The starting design is a helical minibinder of 89 residues that lays its third and fourth helices against a Mov34/MPN/PAD-1 family protein from the Vibrio harveyi group.

Target: MQPLVIDIFCGSYVVIEPEVIKTISRYKQLSVGDTEAGGILIGCYKGRHLHISYATSPGPKDKATRVRFMRNCDSHWNIALIKWKKSNFKQTFIGDWHTHPEDYPTPSSIDYYYWNKNLPENKDSIVIIQGRKGIWIGHCNHDKKINVIYE

Starting design: GLAKKFVERVKDELPPKYFDELKEFAEELERRIKEAYEKGEDLIDTLMDYDKEVDAKLVELDPKNPIIRKLADLFAMFNKELEKELFGQ

Backbone model:
Amino acid sequence: MQPLVIDIFCGSYVVIEPEVIKTISRYKQLSVGDTEAGGILIGCYKGRHLHISYATSPGPKDKATRVRFMRNCDSHWNIALIKWKKSNFKQTFIGDWHTHPEDYPTPSSIDYYYWNKNLPENKDSIVIIQGRKGIWIGHCNHDKKINVIYE
Amino acid sequence: GLAKKFVERVKDELPPKYFDELKEFAEELERRIKEAYEKGEDLIDTLMDYDKEVDAKLVELDPKNPIIRKLADLFAMFNKELEKELFGQ
């Protein structure tokens, strides 16, 4: 299984390891009763390129409905801290992911609201939405402008 | 309001029985959000509390029926429109 390589234009790329896609795809909302799921993305900044190597899974204190996911469990941050320390400070928070119940997802107004509120300033981030049939991937630049890079 | 406009726009997408369910879902959510806004209560908590009630009803109805999936998807669309009104996107 090969990494997903996405041109984010201006000579920069995002590389997403297949284990990340595999983890996220396990949470597809295939049944009507399935709730949204989500987590954070962990990886490295390699010059102007981004390398995503891990996606955290939902924790027990996260809140979810069919149409909404709220990350509330300390496990996401704790995993990021452990990976950061074990990687000699190279692996870090690099974005987030969640699922949508529709086939081909697009961000909601709440998605944009929380990304604008919570994504770090002055660092690029990757945001992933997993639908039932498609995946939407956005790039948030250092000024918090979000552009679709894969759909 | 927003619920009445949405329901009227999609009224032909469901059989009458399930259209009535969608109408009830949309109108009740809008009512709860209006009440929460007036009382200064958390709007996201209000959305999620009612979402859980609707999720349970969808499973009770017949979750393997494609019409129930359509009902669920239309309510998700209403949620997106309501969120746009509340959060400006």
């Amino acid at each position: 299984m090969q990494p997903l390589v996405i041109d984010i234009f201006c000579g920069s790329y995002v590389v997403i390891e297949p284990e990340v896609i595999k983890t996220i795809s396990r949470y597809k909302q295939l049944s009507v009763g399935d709730t949204e799921a989500g987590g954070i993305l962990i990886g490295c900044y390699k010059g102007r390129h981004l390398h995503i190597s891990y996606a955290t899974s939902p924790g027990p204190k996260d809140k979810a409905t069919r149409v909404r996911f709220m990350r509330n469990c300390d496990s996401h941050w704790n995993i990021a801290l452990i990976k950061w320390k074990k990687s000699n400070f190279k692996q870090t928070f690099i974005g987030d992911w969640h699922t949508h119940p529709e086939d081909y997802p697009t961000p909601s107004s709440i998605d944009y609201y929380y990304w604008n509120k919570n994504l770090p300033e002055n660092k690029d981030s990757i945001v992933i939405i997993q639908g039932r049939k498609g995946i939407w991937i956005g790039h948030c630049n250092h000024d918090k402008k979000i552009n679709v890079i894969y759909e | 309001g927003l619920a009445k406009k949405f329901v009227e726009r999609v009224k032909d997408e469901l059989p009458p029985k399930y259209f009535d369910e969608l109408k009830e879902f949309a109108e009740e959510l809008e009512r709860r959000i209006k009440e929460a806004y007036e009382k200064g209560e958390d709007l996201i908590d209000t959305l999620m509390d009612y979402d859980k009630e609707v999720d349970a009803k969808l499973v009770e109805l017949d979750p393997k029926n494609p019409i129930i999936r359509k009902l669920a998807d239309l309510f998700a669309m209403f949620n997106k429109e309501l969120e746009k009104e509340l959060f400006g996107q």

Binder helix 3 rests on the target's stretch from K63 to M70. Helix 4 offers acidic side chains to target R66 and R68, and reaches the target helix bearing I110. All structures and binding outcomes here are computed, not measured. Mutated positions always belong to the binder.

## Mutant 1

Q: What follows from L to Q at position 47, D to E at 51 and D to Y at 55? L47 touches target R68, D51 bonds to target T65 and R68, and D55 hydrogen-bonds to the backbone of target R66.

A: Binding is predicted to be severely impaired, and no reliable placement emerges. The short aspartates may suit this stretch better than longer side chains, but no mutation is tested alone.

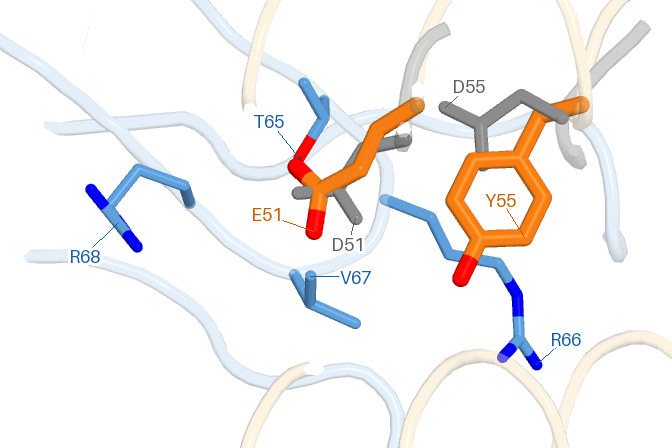
D to E at 51 and D to Y at 55 beside target T65, R66, V67 and R68, with old side chains gray, new ones orange and target residues blue. Throughout, dashed lines are the polar contacts of just the one model drawn; only those that persist from model to model count as bonds in the text.

## Mutant 2

Q: What about M to F at position 48 with I to V at 68? M48 lies against target K63, A64, T65, R68 and M70, while I68 has no lasting contact.

A: The pair is predicted to be tolerated, without gain, and is not kept. F48 covers the same patch, which apparently accepts either hydrophobic side chain. V68 grazes target V32, and binder K52 loosens from target T65.

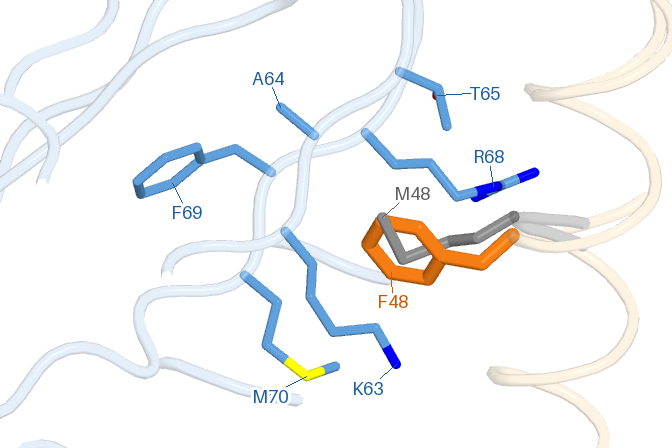
M to F at 48 among target K63, A64, T65, R68, F69 and M70.

## Mutant 3

Q: How do A to Q at position 72, D to Q at 73 and E to A at 83 fare? A72 nestles against target R66, while D73 and E83 form salt bridges with target R66 and R68, respectively.

A: They are predicted to be very damaging, leaving the binder's position uncertain. Lost charge pairing or crowding at 72 could be responsible.

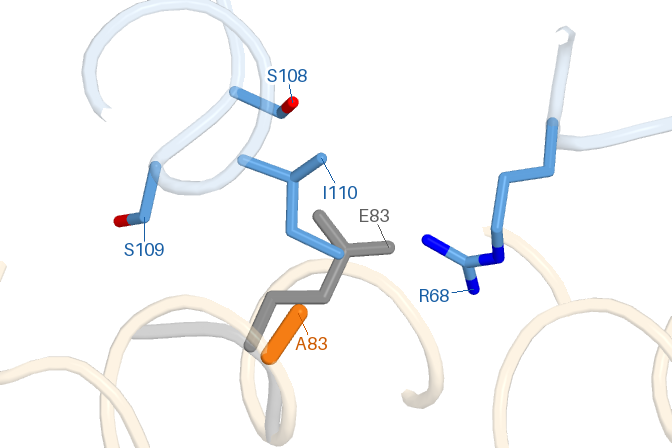
E to A at 83, overlaid on the earlier pose, near target R68, S108, S109 and I110.

## Mutant 4

Q: Suppose we make L to V at position 47, D to E at 51 and D to A at 55? The original residues meet the target from T65 to R68.

A: A far weaker binder is expected, with no dependable docking. Alanine cannot supply the side-chain hydrogen bond of D55, though the glutamate shared with mutant 1 is also suspect. The starting design remains the running best.

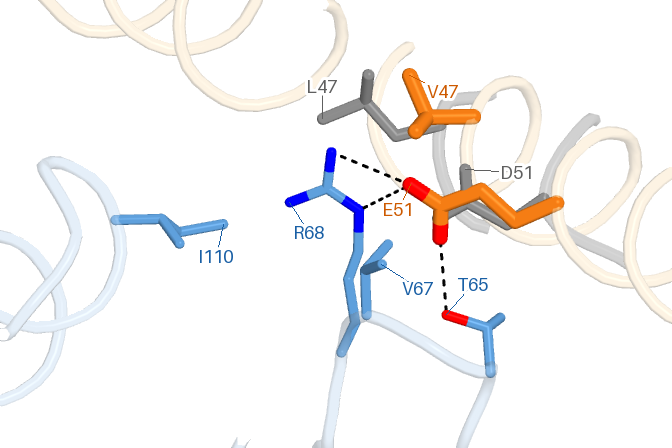
D to E at 51 and L to V at 47 near target T65, V67, R68 and I110.

## Mutant 5

Q: What if M to F at position 48 comes with N to H at 79? M48 covers the target patch around A64, and N79 hydrogen-bonds to target R68.

A: This mutant is predicted to bind better and becomes the running best. F48 keeps the patch, and H79 leans on target V67. Binder I44 gains target Y113, and binder E83 bonds to the backbone of target I110, while binder D51 loses its bonds to target T65 and R68. Mutant 2 hints that H79 matters more than F48, although they may cooperate.

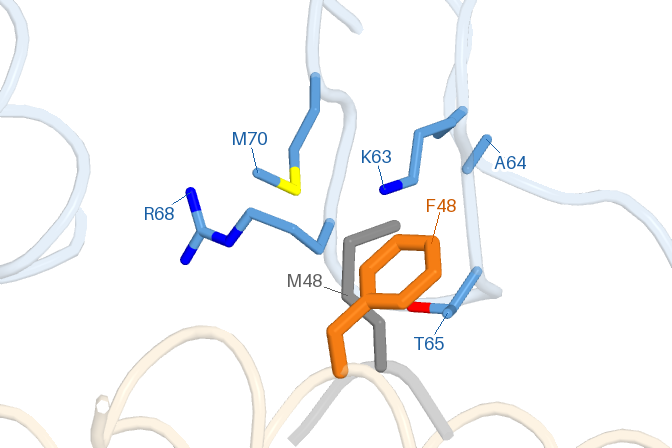
M to F at 48 with target K63, A64, T65, R68 and M70.

## Mutant 6

Q: What comes of D to E at position 55 and E to A at 83? D55 bonds to the backbone of target R66, and E83 to target R68, S108 and I110.

A: The predicted harm is large. The binder adopts another pose, with E55 off the target and A83 against target V5 and Y13. Either original acid, or both, may anchor the earlier arrangement.

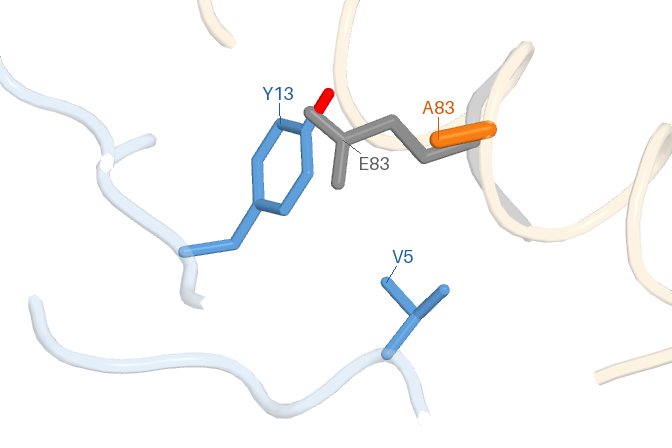
E to A at 83 near target V5 and Y13, with the earlier binder overlaid on the mutant's pose.

## Mutant 7

Q: Where do I to V at position 44 and I to Y at 68 lead? I44 contacts target I110, Y113 and Y114, and I68 now brushes target V32.

A: Much worse binding is predicted. V44 loses those contacts, while Y68 still only brushes V32. Valine is probably too short to reach the hydrophobic patch, though the bulky tyrosine may contribute.

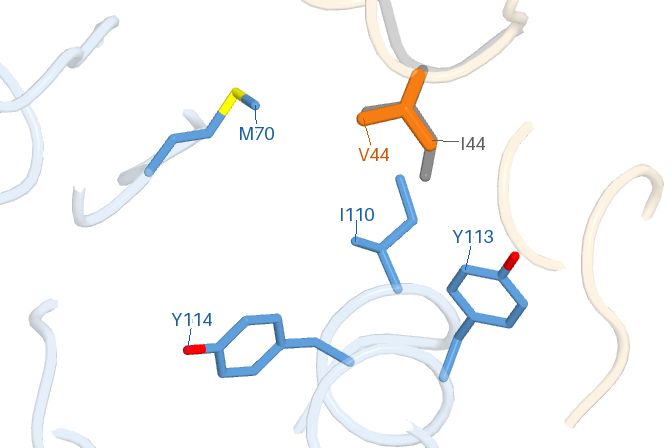
I to V at 44 facing target M70, I110, Y113 and Y114.

## Mutant 8

Q: How about E to V at position 21, K to L at 52 and I to V at 68? E21 is outside the interface, K52 skims target T65, and I68 skims target V32.

A: The set is predicted to be advantageous, making it the running best. L52 settles against T65, plausibly because leucine suits threonine's methyl group. V21 and V68 add no contact, but cannot be ruled out.

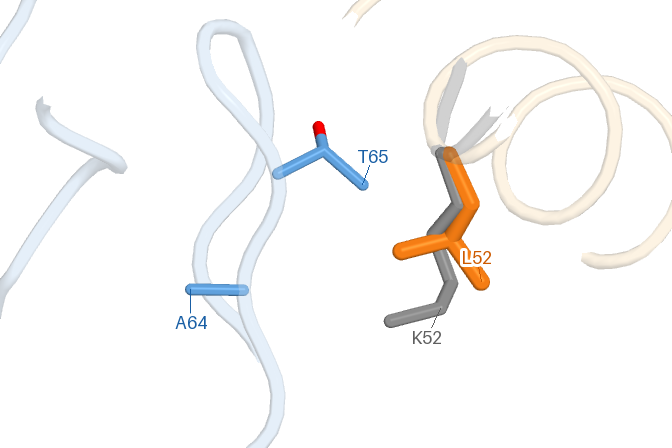
K to L at 52 beside target A64 and T65.

## Mutant 9

Q: What happens with D to N at position 73 and K to L at 84? D73 pairs with target R66, and K84 lightly meets target S109.

A: This is predicted to impair binding. N73 hydrogen-bonds to R66 without the salt bridge, and L84 remains peripheral. The missing negative charge is the likelier cause.

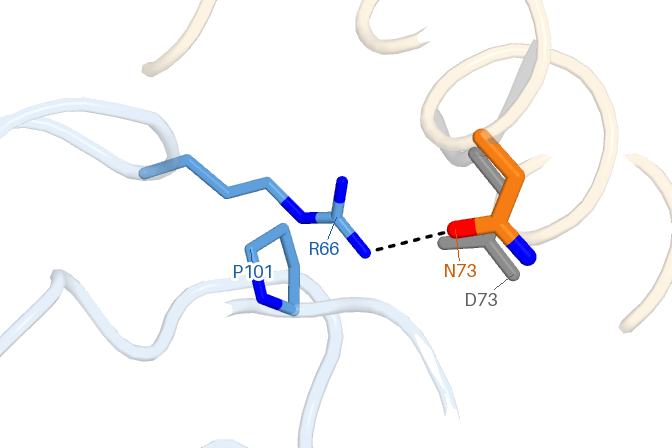
D to N at 73 near target R66 and P101.

## Mutant 10

Q: What do L to W at position 58, H to I at 79 and K to H at 84 bring? L58 grazes target V32 and R66, H79 rests on target V67, and K84 grazes target S109.

A: The result is expected to be a weaker binder. W58 stays marginal, I79 keeps V67, and H84 hydrogen-bonds to S109. Binder D51 regains target R68, but binder P63 leaves target V32 and binder E83 loses its hydrogen bonds to target S108 and I110. Those losses may outweigh the gains.

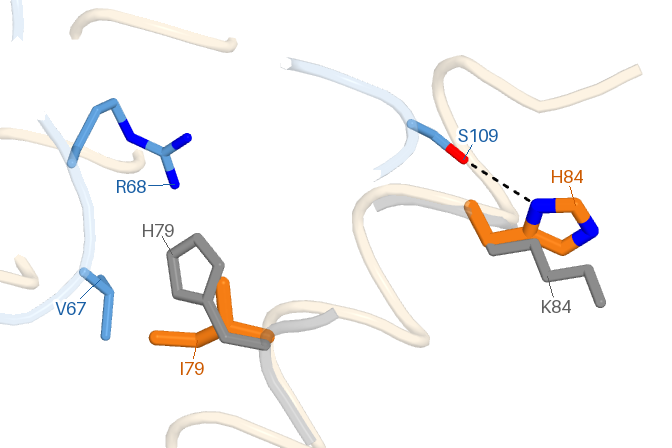
H to I at 79 and K to H at 84 with target V67, R68 and S109.

## Mutant 11

Q: What is the effect of L to F at position 47 and A to R at 72? L47 now just reaches target I110, and A72 sits against target R66, bonding through its own backbone.

A: Predicted binding suffers greatly, and no trustworthy complex forms. As with glutamine in mutant 3, a long side chain at 72 may crowd R66, here adding charge repulsion. F47 could share the blame.

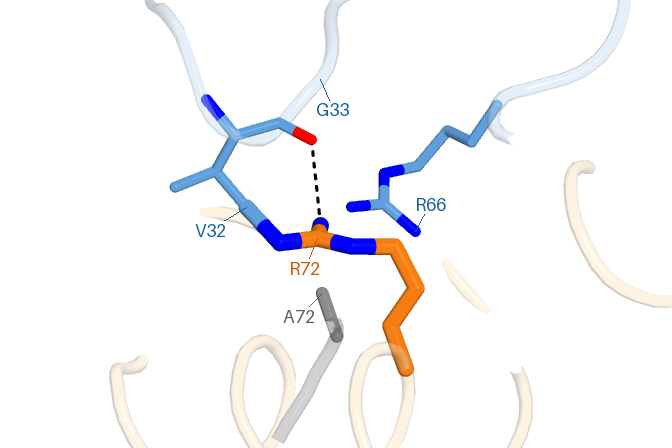
A to R at 72 beside target V32, G33 and R66.

## Mutant 12

Q: And F to Y at position 48 with L to K at 58? F48 covers the target patch from K63 to M70, while L58 skirts target V32 and R66.

A: These mutations are predicted to be highly harmful, with no convincing placement. Tyrosine's hydroxyl may fit poorly where methionine and phenylalanine sit well, or K58 may repel R66.

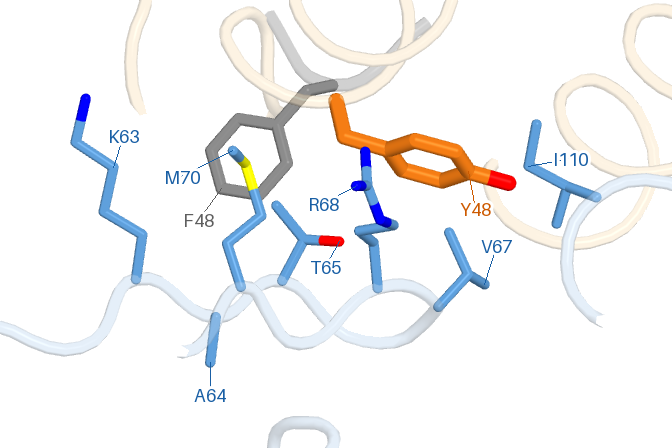
F to Y at 48 among target K63, A64, T65, V67, R68, M70 and I110.

## Mutant 13

Q: What results from Y to K at position 37 and V to L at 59? Y37 is away from the interface, and V59 brushes target G33.

A: The pair is predicted to improve binding and is carried forward as the running best. K37 makes no lasting contact and L59 still only brushes G33, so their own contacts do not explain the gain. Binder D73 adds a salt bridge to target R132, perhaps through a small shift in seating.

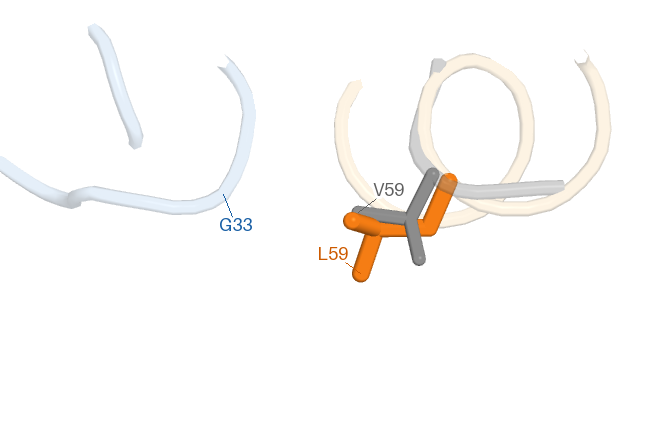
V to L at 59 near target G33.

## Mutant 14

Q: How do L to V at position 52 and P to L at 63 compare? L52 lies against target T65, and P63 against target V32.

A: They are predicted to bind worse than the running best. V52 hardly reaches T65, while L63 retains V32. Shorter reach at 52 is a plausible cause, as is a loop loosened without its proline.

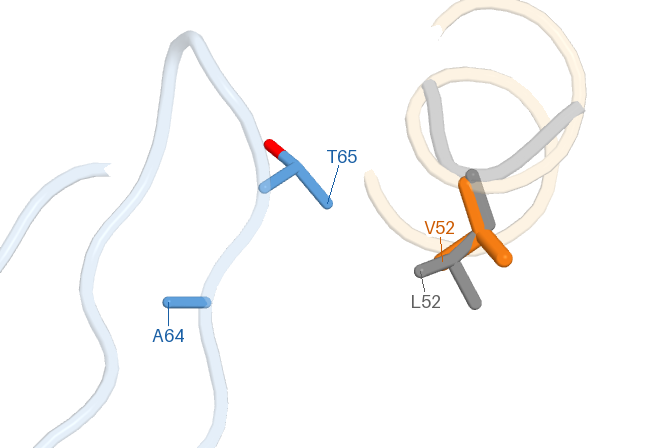
L to V at 52 beside target A64 and T65.

## Mutant 15

Q: What of D to E at position 73 and E to K at 83? D73 bridges target R66 and R132, and E83 engages target R68, S108 and I110.

A: The change is predicted to be severely damaging, and the docking becomes unreliable. Lysine at 83 would put a positive charge beside R68, a likely cause, though the longer E73 may also fit badly.

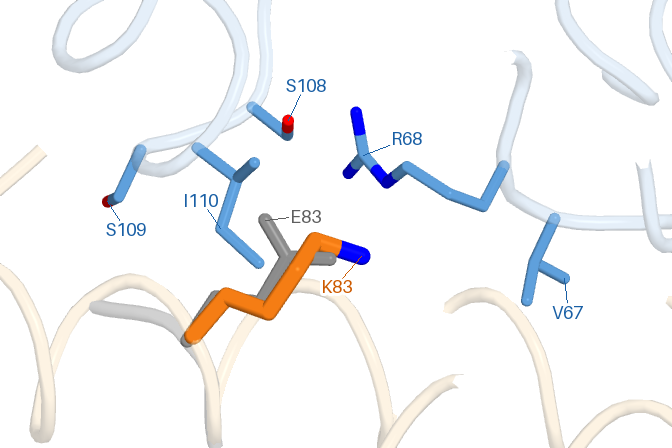
E to K at 83, overlaid on the earlier pose, near target V67, R68, S108, S109 and I110.

## Mutant 16

Q: What do L to M at position 71 and F to Y at 75 do? Neither original residue holds a contact with the target.

A: They are predicted to be harmless but no help, and are not kept. Both new residues stay off the target, which probably explains this, although binder L58 moves against target V32.

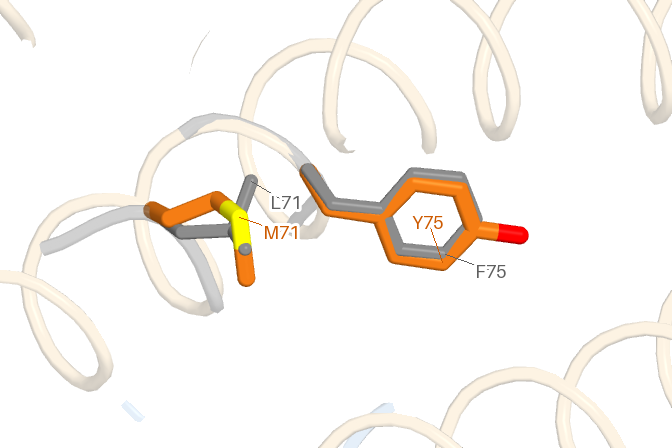
L to M at 71 and F to Y at 75, with no target residue close enough to draw.

## What the target wants

The best design overall is mutant 13, which also carries the mutations of mutants 5 and 8. It is predicted to bind far better than the starting design, with a confidently modelled interface.

Final design: GLAKKFVERVKDELPPKYFDVLKEFAEELERRIKEAKEKGEDLIDTLFDYDLEVDAKLLELDPKNPIVRKLADLFAMFHKELEKELFGQ

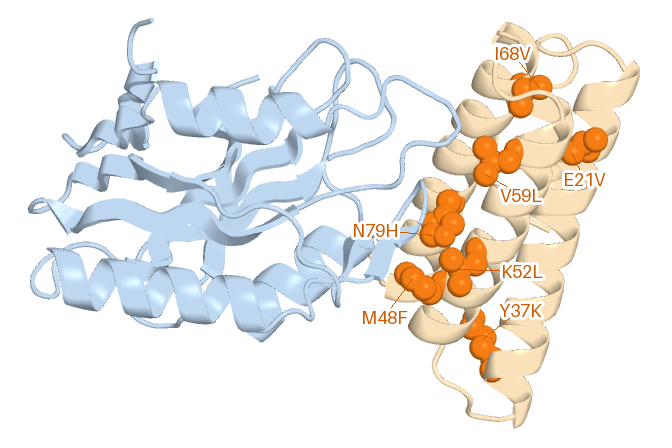
The final complex, with the target pale blue, the binder pale orange and side chains that differ from the start as orange spheres.

The predictions favor acids facing the target's arginines: binder D73 for target R66 and R132, and binder E83 for target R68 and the nearby S108 and I110. They also favor short aspartates at binder 51 and 55, along target T65 to V67. Binder K80 pairs with target E102 throughout, though it is never varied.

Around these, the predictions favor hydrophobic side chains with enough reach: binder I44 on target Y113 and Y114, binder F48 on the patch from target K63 to M70, and binder L52 on target T65. Histidine suits binder 79, against target V67, and a small alanine suits binder 72, against target R66.

Because mutations came in groups, each warning is an inference. The predictions argue against removing or reversing the binder's charges at 73 and 83, replacing its aspartates at 51 and 55, enlarging 72, shortening 44 or 52, and placing tyrosine at 48.